Reshaping a nanobody against a monooxygenase from Acidithrix ferrooxidans

A phenylalanine on one of the target's helices offers its aromatic ring to the nanobody studied here. The target is an antibiotic biosynthesis monooxygenase from Acidithrix ferrooxidans, possibly one domain of it. All structures and effects on binding are computed estimates, and none has been measured.

Target sequence: MAIKVLFEFKLNENAIDQGKKKLSEILVDTRAFDGCVSVEVVADLKDATHYVLLETWRSKEHYFAYGKWRAGDGATDLGTFFSAPPAISLFEITDI

Starting nanobody: EVQLVESGGGLVQPGGSLRLSCAASGRTSSSYAMGWYRQAPGKGRELVAGISNSGGTTGYADSVKGRFTISRDNAKNTLYLQMNSLRPEDTAVYYCAFLFFGAISDDLEFVAYWGQGTLVTVSS

Here is the predicted structure of the unmutated complex.
Amino acid sequence: MAIKVLFEFKLNENAIDQGKKKLSEILVDTRAFDGCVSVEVVADLKDATHYVLLETWRSKEHYFAYGKWRAGDGATDLGTFFSAPPAISLFEITDI
Amino acid sequence: EVQLVESGGGLVQPGGSLRLSCAASGRTSSSYAMGWYRQAPGKGRELVAGISNSGGTTGYADSVKGRFTISRDNAKNTLYLQMNSLRPEDTAVYYCAFLFFGAISDDLEFVAYWGQGTLVTVSS
Repeated sequence: MAIKVLFEFKLNENAIDQGKKKLSEILVDTRAFDGCVSVEVVADLKDATHYVLLETWRSKEHYFAYGKWRAGDGATDLGTFFSAPPAISLFEITDI
Repeated sequence: EVQLVESGGGLVQPGGSLRLSCAASGRTSSSYAMGWYRQAPGKGRELVAGISNSGGTTGYADSVKGRFTISRDNAKNTLYLQMNSLRPEDTAVYYCAFLFFGAISDDLEFVAYWGQGTLVTVSS
């Protein structure tokens, strides 16, 4: 079952451009990963440090396989650009 | 592949203290969070404490707040859990965990790698 993932984070104020560039590089492999349907990067209109990745994956299992890859061989230094731990929420896509 | 090895478990009397260690080896990233989870007999695994990649943010289960302290030494790739004022209900197998994406979570599906566990028994 396809899912929507919200990956919410804040970048350090002194590294916004660097964090965005790093994220763009990282998302190449994310978008190519088995089961990734789409990734949209959105910025908070009231807080220039605050971003959300709006991700669609073919299943929860595909997303967690991607996560396991990022925890090992696919590791990045993206987290060094965050001012706080990210928040991750998974949602079922409804017909409403 | 990441490997996690816990140590420091044992038998301790109520009110006592233990310090758990978790050595991480293999391909690791300082960009990811770590945590301690535990499984009491007949129960599911539950989050005890989590710590961000930098060590700057921590979270604790309500049942251990004020008694347990999580810390990490990134130079040694080692995670610690200081357990004070231990109670019989703290008896469990304690697991070190390496978490997805730097997020501290009580959802076990966010655990990328588990250690083998170390037994803590709190009994007279």

Numbering is sequential along each chain, not an antibody scheme. That phenylalanine is target Phe64, and the site extends from its helix to neighbouring strands and loops. The binder approaches mainly through CDR3, with additional contacts from CDR1 and CDR2. Each round makes substitutions in the best binder so far, called the reference, which is initially the starting nanobody.

Round 1. T57S/F100G/E109D alters Thr57 in CDR2, which rests on target Pro85, and two CDR3 residues: Phe100 covers target Phe64, Gly67, Lys68 and Ala71, while Glu109 touches Phe64 and salt-bridges Lys60. Basically, the trio pushes predicted binding nowhere, and the reference stays. Ser57 and Asp109 preserve their contacts, but Gly100 only grazes Gly67. A new hydrogen bond from binder Arg27 to the target Asp73 backbone may help compensate.

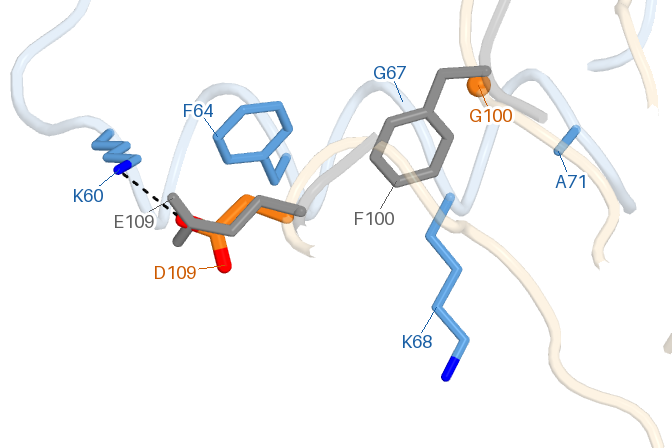
E109D and F100G near target Lys60, Phe64 and Gly67, with old side chains gray, new ones orange and target residues blue. Only one of the repeated predictions is pictured each time, with dashes for its possible hydrogen bonds; the text follows the consensus of the predictions, so the two can differ.

Round 2. Y32Q/F110W replaces Tyr32 in CDR1, which touches target Ala71 and hydrogen-bonds to the Arg70 backbone, and Phe110 in CDR3, which lies against target Phe64, Ile88 and Leu90. With both in place, the binder is predicted to match the reference, which is retained. Gln32 keeps only Ala71. Trp110 covers the same hydrophobic patch, suggesting room for a larger ring.

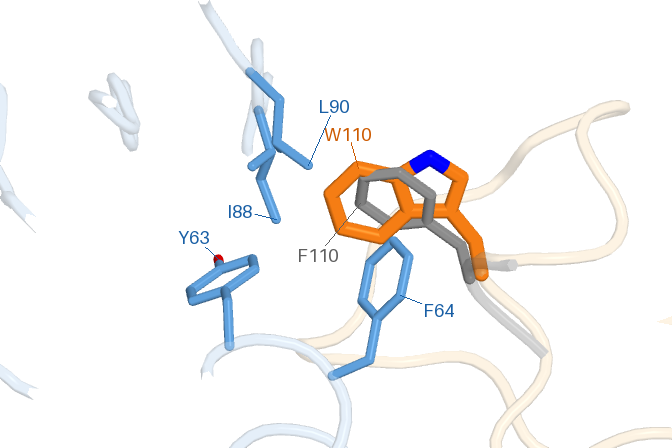
F110W beside target Phe64, Ile88 and Leu90.

Round 3. S31V/F101S/A112R changes Ser31, hydrogen-bonded to the target Thr76 backbone, and Ala112, which brushes Lys68 and Ala71. It also changes Phe101, nestled among target Phe7, Tyr63, Tyr66, Gly67, Arg70 and Ile88. The predicted affinity shows a steep decline from the reference, so the variant is dropped. No reliable pose emerges. Serine probably cannot fill that aromatic pocket, though the other substitutions may contribute.

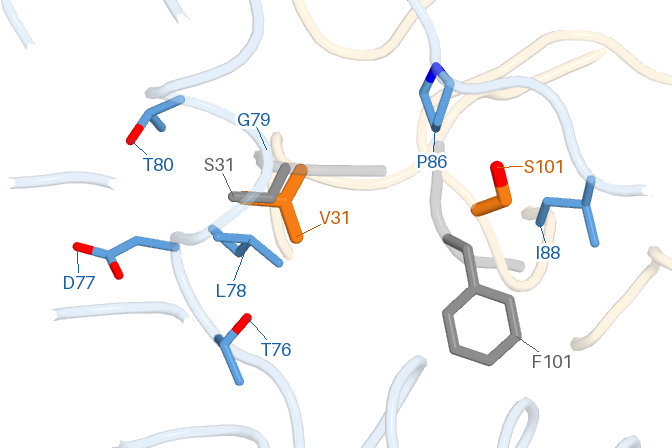
F101S and S31V laid onto the earlier pose, near target Thr76, Pro86 and Ile88.

Round 4. T57S/F100M/Y113K changes Thr57 on target Pro85, Phe100 on the Phe64 helix, and Tyr113, which leans on target Lys68. Basically, these push predicted binding sharply upward, and all three enter the reference. Ser57 keeps Pro85, Met100 covers Phe64, Gly67 and Lys68, and Lys113 finds no steady partner. Flexible methionine may fit the helix better than a rigid ring, but the contacts do not explain the gain.

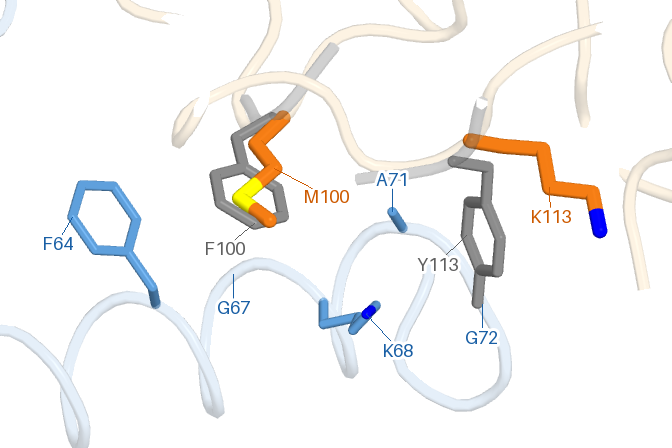
F100M and Y113K near target Phe64, Gly67, Lys68 and Ala71.

Round 5. F101N/G102L replaces the pocket residue Phe101 and its neighbour Gly102, which skims target Pro85 and Pro86. With this pair, the binder is expected to underperform the reference badly and is set aside. Asn101 touches only Ile88, hydrogen-bonding to its backbone, and Leu102 makes no lasting contact. A polar bond seems a poor exchange for a buried ring.

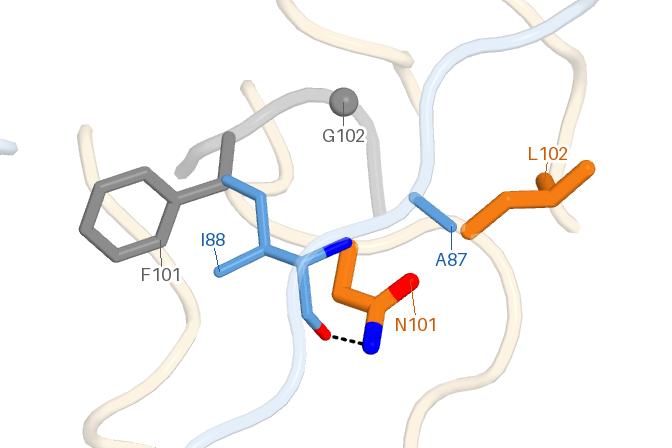
F101N and G102L near target Ala87 and Ile88, with the old binder laid onto the new pose.

Round 6. S57D/G102P alters Ser57 and Gly102, both next to target Pro85. Predicted affinity falls far below the reference, which stands. The model cannot place this variant with confidence. Proline may forbid a backbone shape that glycine allows, and aspartate brings charge to a nonpolar contact.

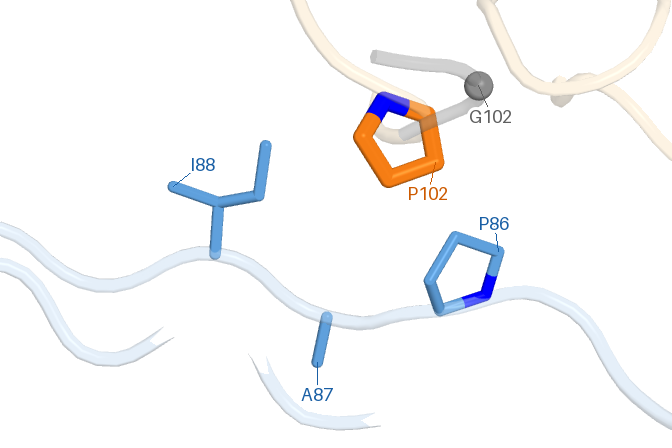
G102P beside target Pro86, Ala87 and Ile88.

Round 7. N53T/F101I/A112Q changes Asn53 in CDR2, hydrogen-bonded to the target Gly79 backbone, along with Phe101 in the pocket and Ala112 near target Ala71. Basically, the set pushes predicted binding far downward and is discarded. No dependable pose results. Isoleucine is hydrophobic but branched, so the pocket may need a flat ring, although nothing isolates that substitution.

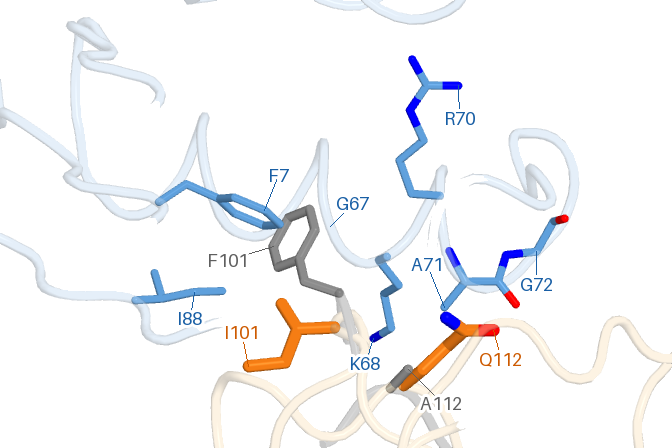
F101I and A112Q laid onto the earlier pose, near target Phe7, Arg70, Ala71 and Ile88.

Round 8. M100P/A103P/F110H replaces Met100 on the target helix, Ala103 on target Ile88, and Phe110 across Phe64 and Ile88. So modified, the binder is predicted to trail the reference by a wide margin and is not kept. Its placement is uncertain. Two prolines could distort CDR3, while histidine makes a hydrophobic contact more polar.

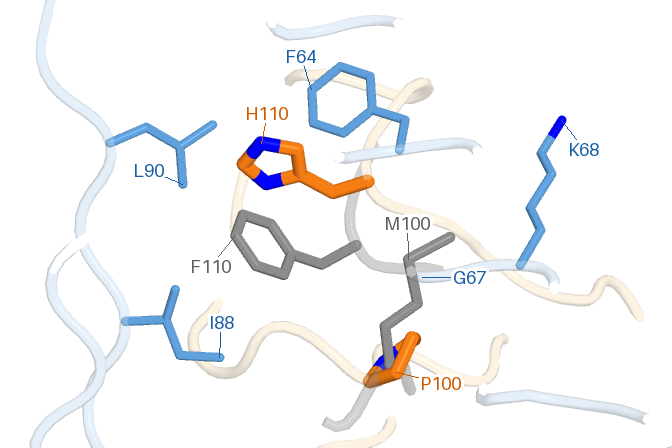
M100P and F110H near target Phe64, Gly67, Ile88 and Leu90.

Round 9. N53V/F110T removes the amide that bonds to target Gly79 and the ring that spans Phe64 and Ile88. The computed affinity declines steeply, leaving the reference unchanged. Val53 touches Gly79 without the hydrogen bond. Thr110 loses steady contact altogether, probably because it is too short.

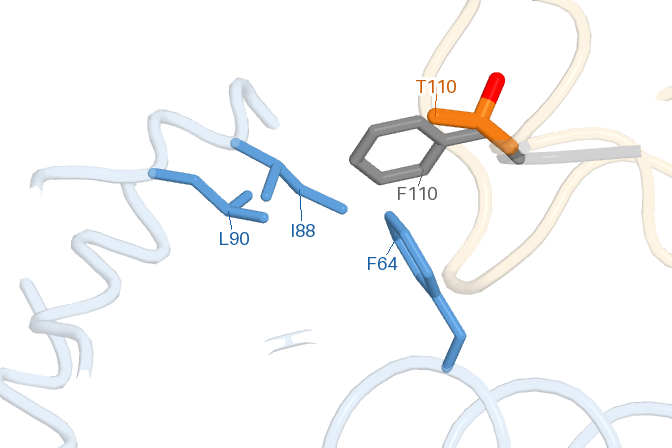
F110T with target Phe64, Ile88 and Leu90.

Round 10. M100L/G102W/A112L changes Met100 on the target helix and enlarges Gly102 and Ala112, which lightly touch the target prolines and Ala71, respectively. Basically, this drives predicted binding far downward, and the reference holds. Leu100 retains methionine's partners, Trp102 meets Pro85, and Leu112 has no stable contact. The pose shifts, perhaps to accommodate the added bulk.

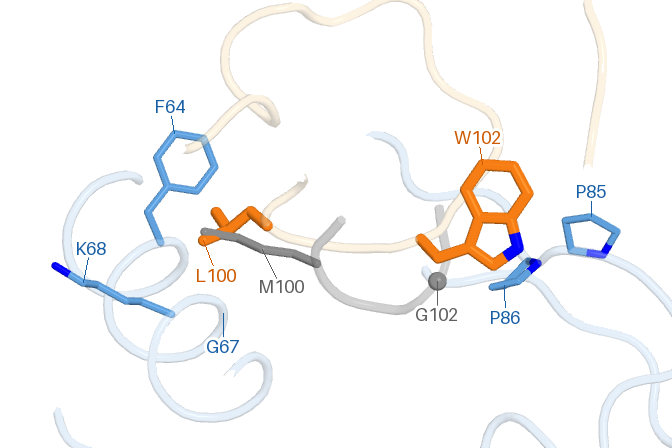
M100L and G102W near target Phe64, Lys68, Pro85 and Pro86.

Round 11. S57A/L99Y/F110H alters Ser57 on target Pro85, Leu99 in CDR3, which has no steady target partner, and Phe110 on Phe64 and Ile88. With these in place, the binder is predicted to fall far short of the reference and is dropped. Ala57 keeps Pro85 and Tyr99 stays unengaged. His110 holds Phe64 but loses Ile88, suggesting that a small polar ring covers this patch poorly.

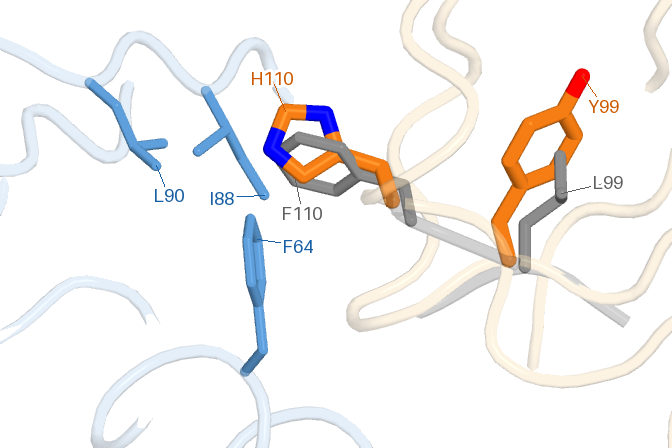
F110H and L99Y, with target Phe64, Ile88 and Leu90.

Round 12. M100L/I104Y changes Met100 on the target helix and Ile104, which grazes target Pro85. Predicted affinity declines, so the reference remains. Leu100 keeps the helix contacts and Tyr104 settles on Pro85, but binder Phe101 loses target Phe7 and Arg70. The substitutions may ease that ring partway out of its pocket.

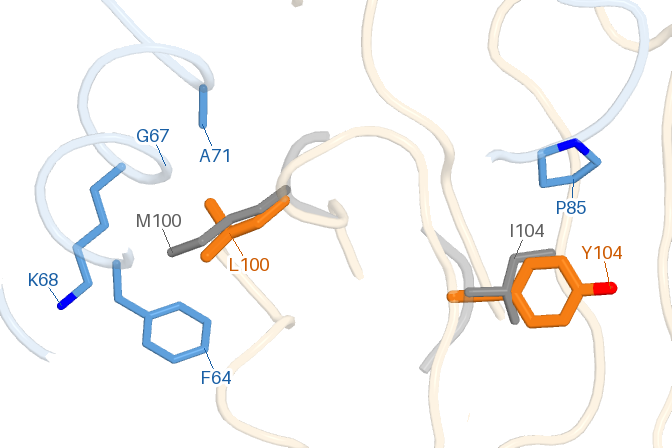
M100L and I104Y near target Phe64, Gly67, Lys68 and Pro85.

Round 13. N53W/F110K replaces Asn53, bonded to target Gly79, and Phe110, lying on Phe64 and Ile88. Basically, the pair pushes predicted binding downward and is not adopted. Trp53 touches Thr80 instead. Lys110 misses Phe64 but lies along Ile88 and hydrogen-bonds to its backbone, so its long chain may partly stand in for the ring.

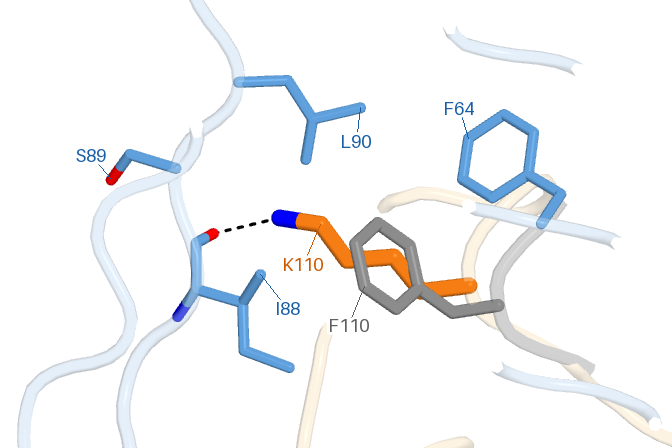
F110K beside target Phe64, Ile88, Ser89 and Leu90.

Round 14. S57T/G102S/A112F changes Ser57 and Gly102 by target Pro85, and Ala112 by target Ala71. With this set, the binder is expected to underperform the reference greatly and is discarded. It docks differently: Phe112 lands on Pro85 and Pro86, while Thr57 and Ser102 lose steady contact. The original arrangement may lack room at 102 or 112.

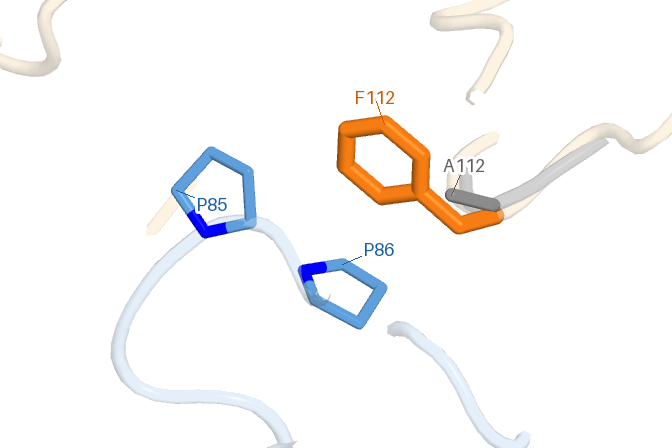
A112F near target Pro85 and Pro86, with the old binder laid onto the new pose.

Round 15. S57N/M100V/I104V alters Ser57 and Ile104, both by target Pro85, and Met100 on the helix. The affinity prediction drops far below the reference, which is kept. Asn57 still touches Pro85, but Val104 does not, and Val100 loses target Lys68. Shorter side chains probably leave the interface less well filled.

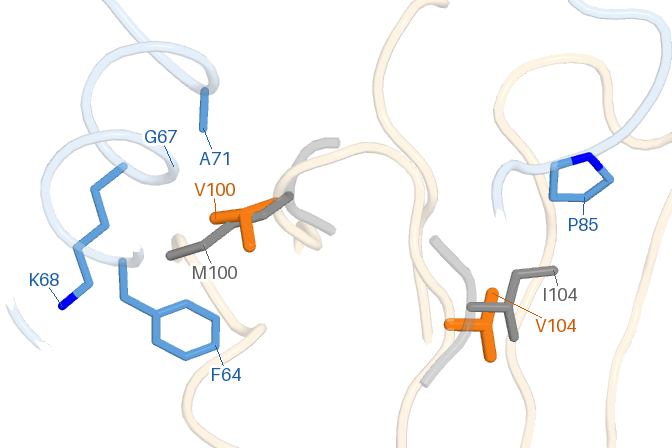
M100V and I104V near target Phe64, Gly67, Lys68 and Pro85.

Round 16. E109D/K113Y shortens Glu109, which touches target Phe64 and salt-bridges Lys60, and returns the unengaged Lys113 to tyrosine. Basically, this pushes predicted binding upward, and both substitutions join the reference. Asp109 keeps Phe64 without the salt bridge, Tyr113 rests on target Lys68 and Ala71, and binder Arg27 gains a salt bridge to target Asp73. These additions plausibly outweigh the loss.

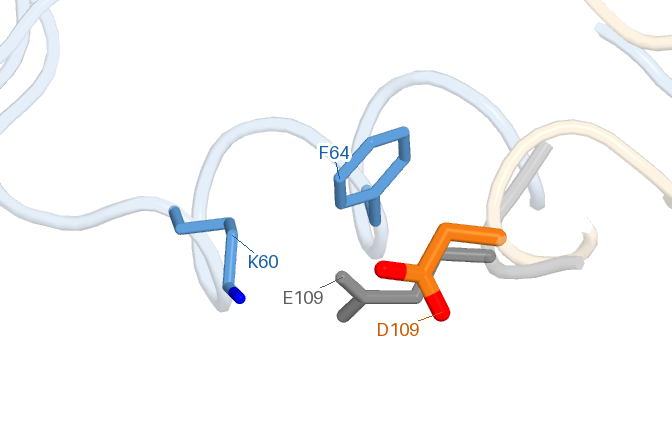
E109D beside target Lys60 and Phe64.

Round 17. Y32N/N53G/A103T changes Tyr32, now touching and hydrogen-bonded to target Ala71, Asn53, now barely reaching Gly79 and Thr80, and Ala103 on Ile88. With these in place, the binder is predicted to match the reference, which stays. Asn32 only brushes Ala71, Gly53 disengages, and Thr103 keeps Ile88. New packing by binder Phe98 on target Ala71 and Ala112 on Lys68 may offset the losses.

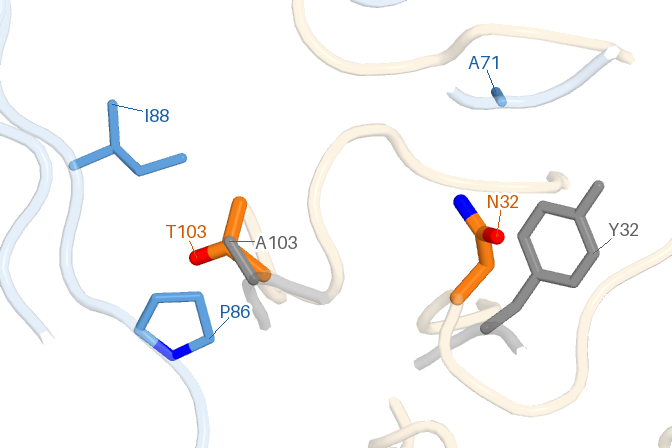
Y32N and A103T near target Ala71, Pro86 and Ile88.

The best design overall comes from round 16 and differs from the start by T57S/F100M/E109D. It is predicted to bind far better than the start, with moderate confidence in the modelled interface. It differs from the round 1 variant only at position 100, so methionine is favored over glycine there.

Final nanobody: EVQLVESGGGLVQPGGSLRLSCAASGRTSSSYAMGWYRQAPGKGRELVAGISNSGGSTGYADSVKGRFTISRDNAKNTLYLQMNSLRPEDTAVYYCAFLMFGAISDDLDFVAYWGQGTLVTVSS

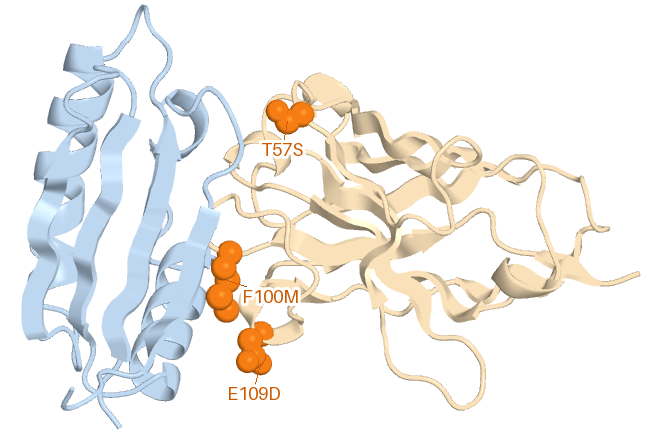
The final complex, with the target pale blue, the binder pale orange and side chains that differ from the start as orange spheres.

The predictions favor a hydrophobic CDR3 bridging the target's helix and strands. They point to phenylalanine at binder position 101, in the pocket lined by target Phe7, Tyr63, Tyr66 and Ile88, and phenylalanine or perhaps tryptophan at 110, over Phe64, Ile88 and Leu90. Flexible methionine suits position 100 along the helix. At the edges, the best design has small Ser57 on target Pro85, Tyr113 on Lys68 and Ala71, and Arg27 paired with Asp73, while the salt bridge to Lys60 appears dispensable.

The predictions disfavor replacing binder Phe101 with smaller side chains, putting polar or charged residues at 110, enlarging Gly102 or Ala112, and adding prolines to CDR3. Since these substitutions always came with others, each preference is an inference from recurring patterns.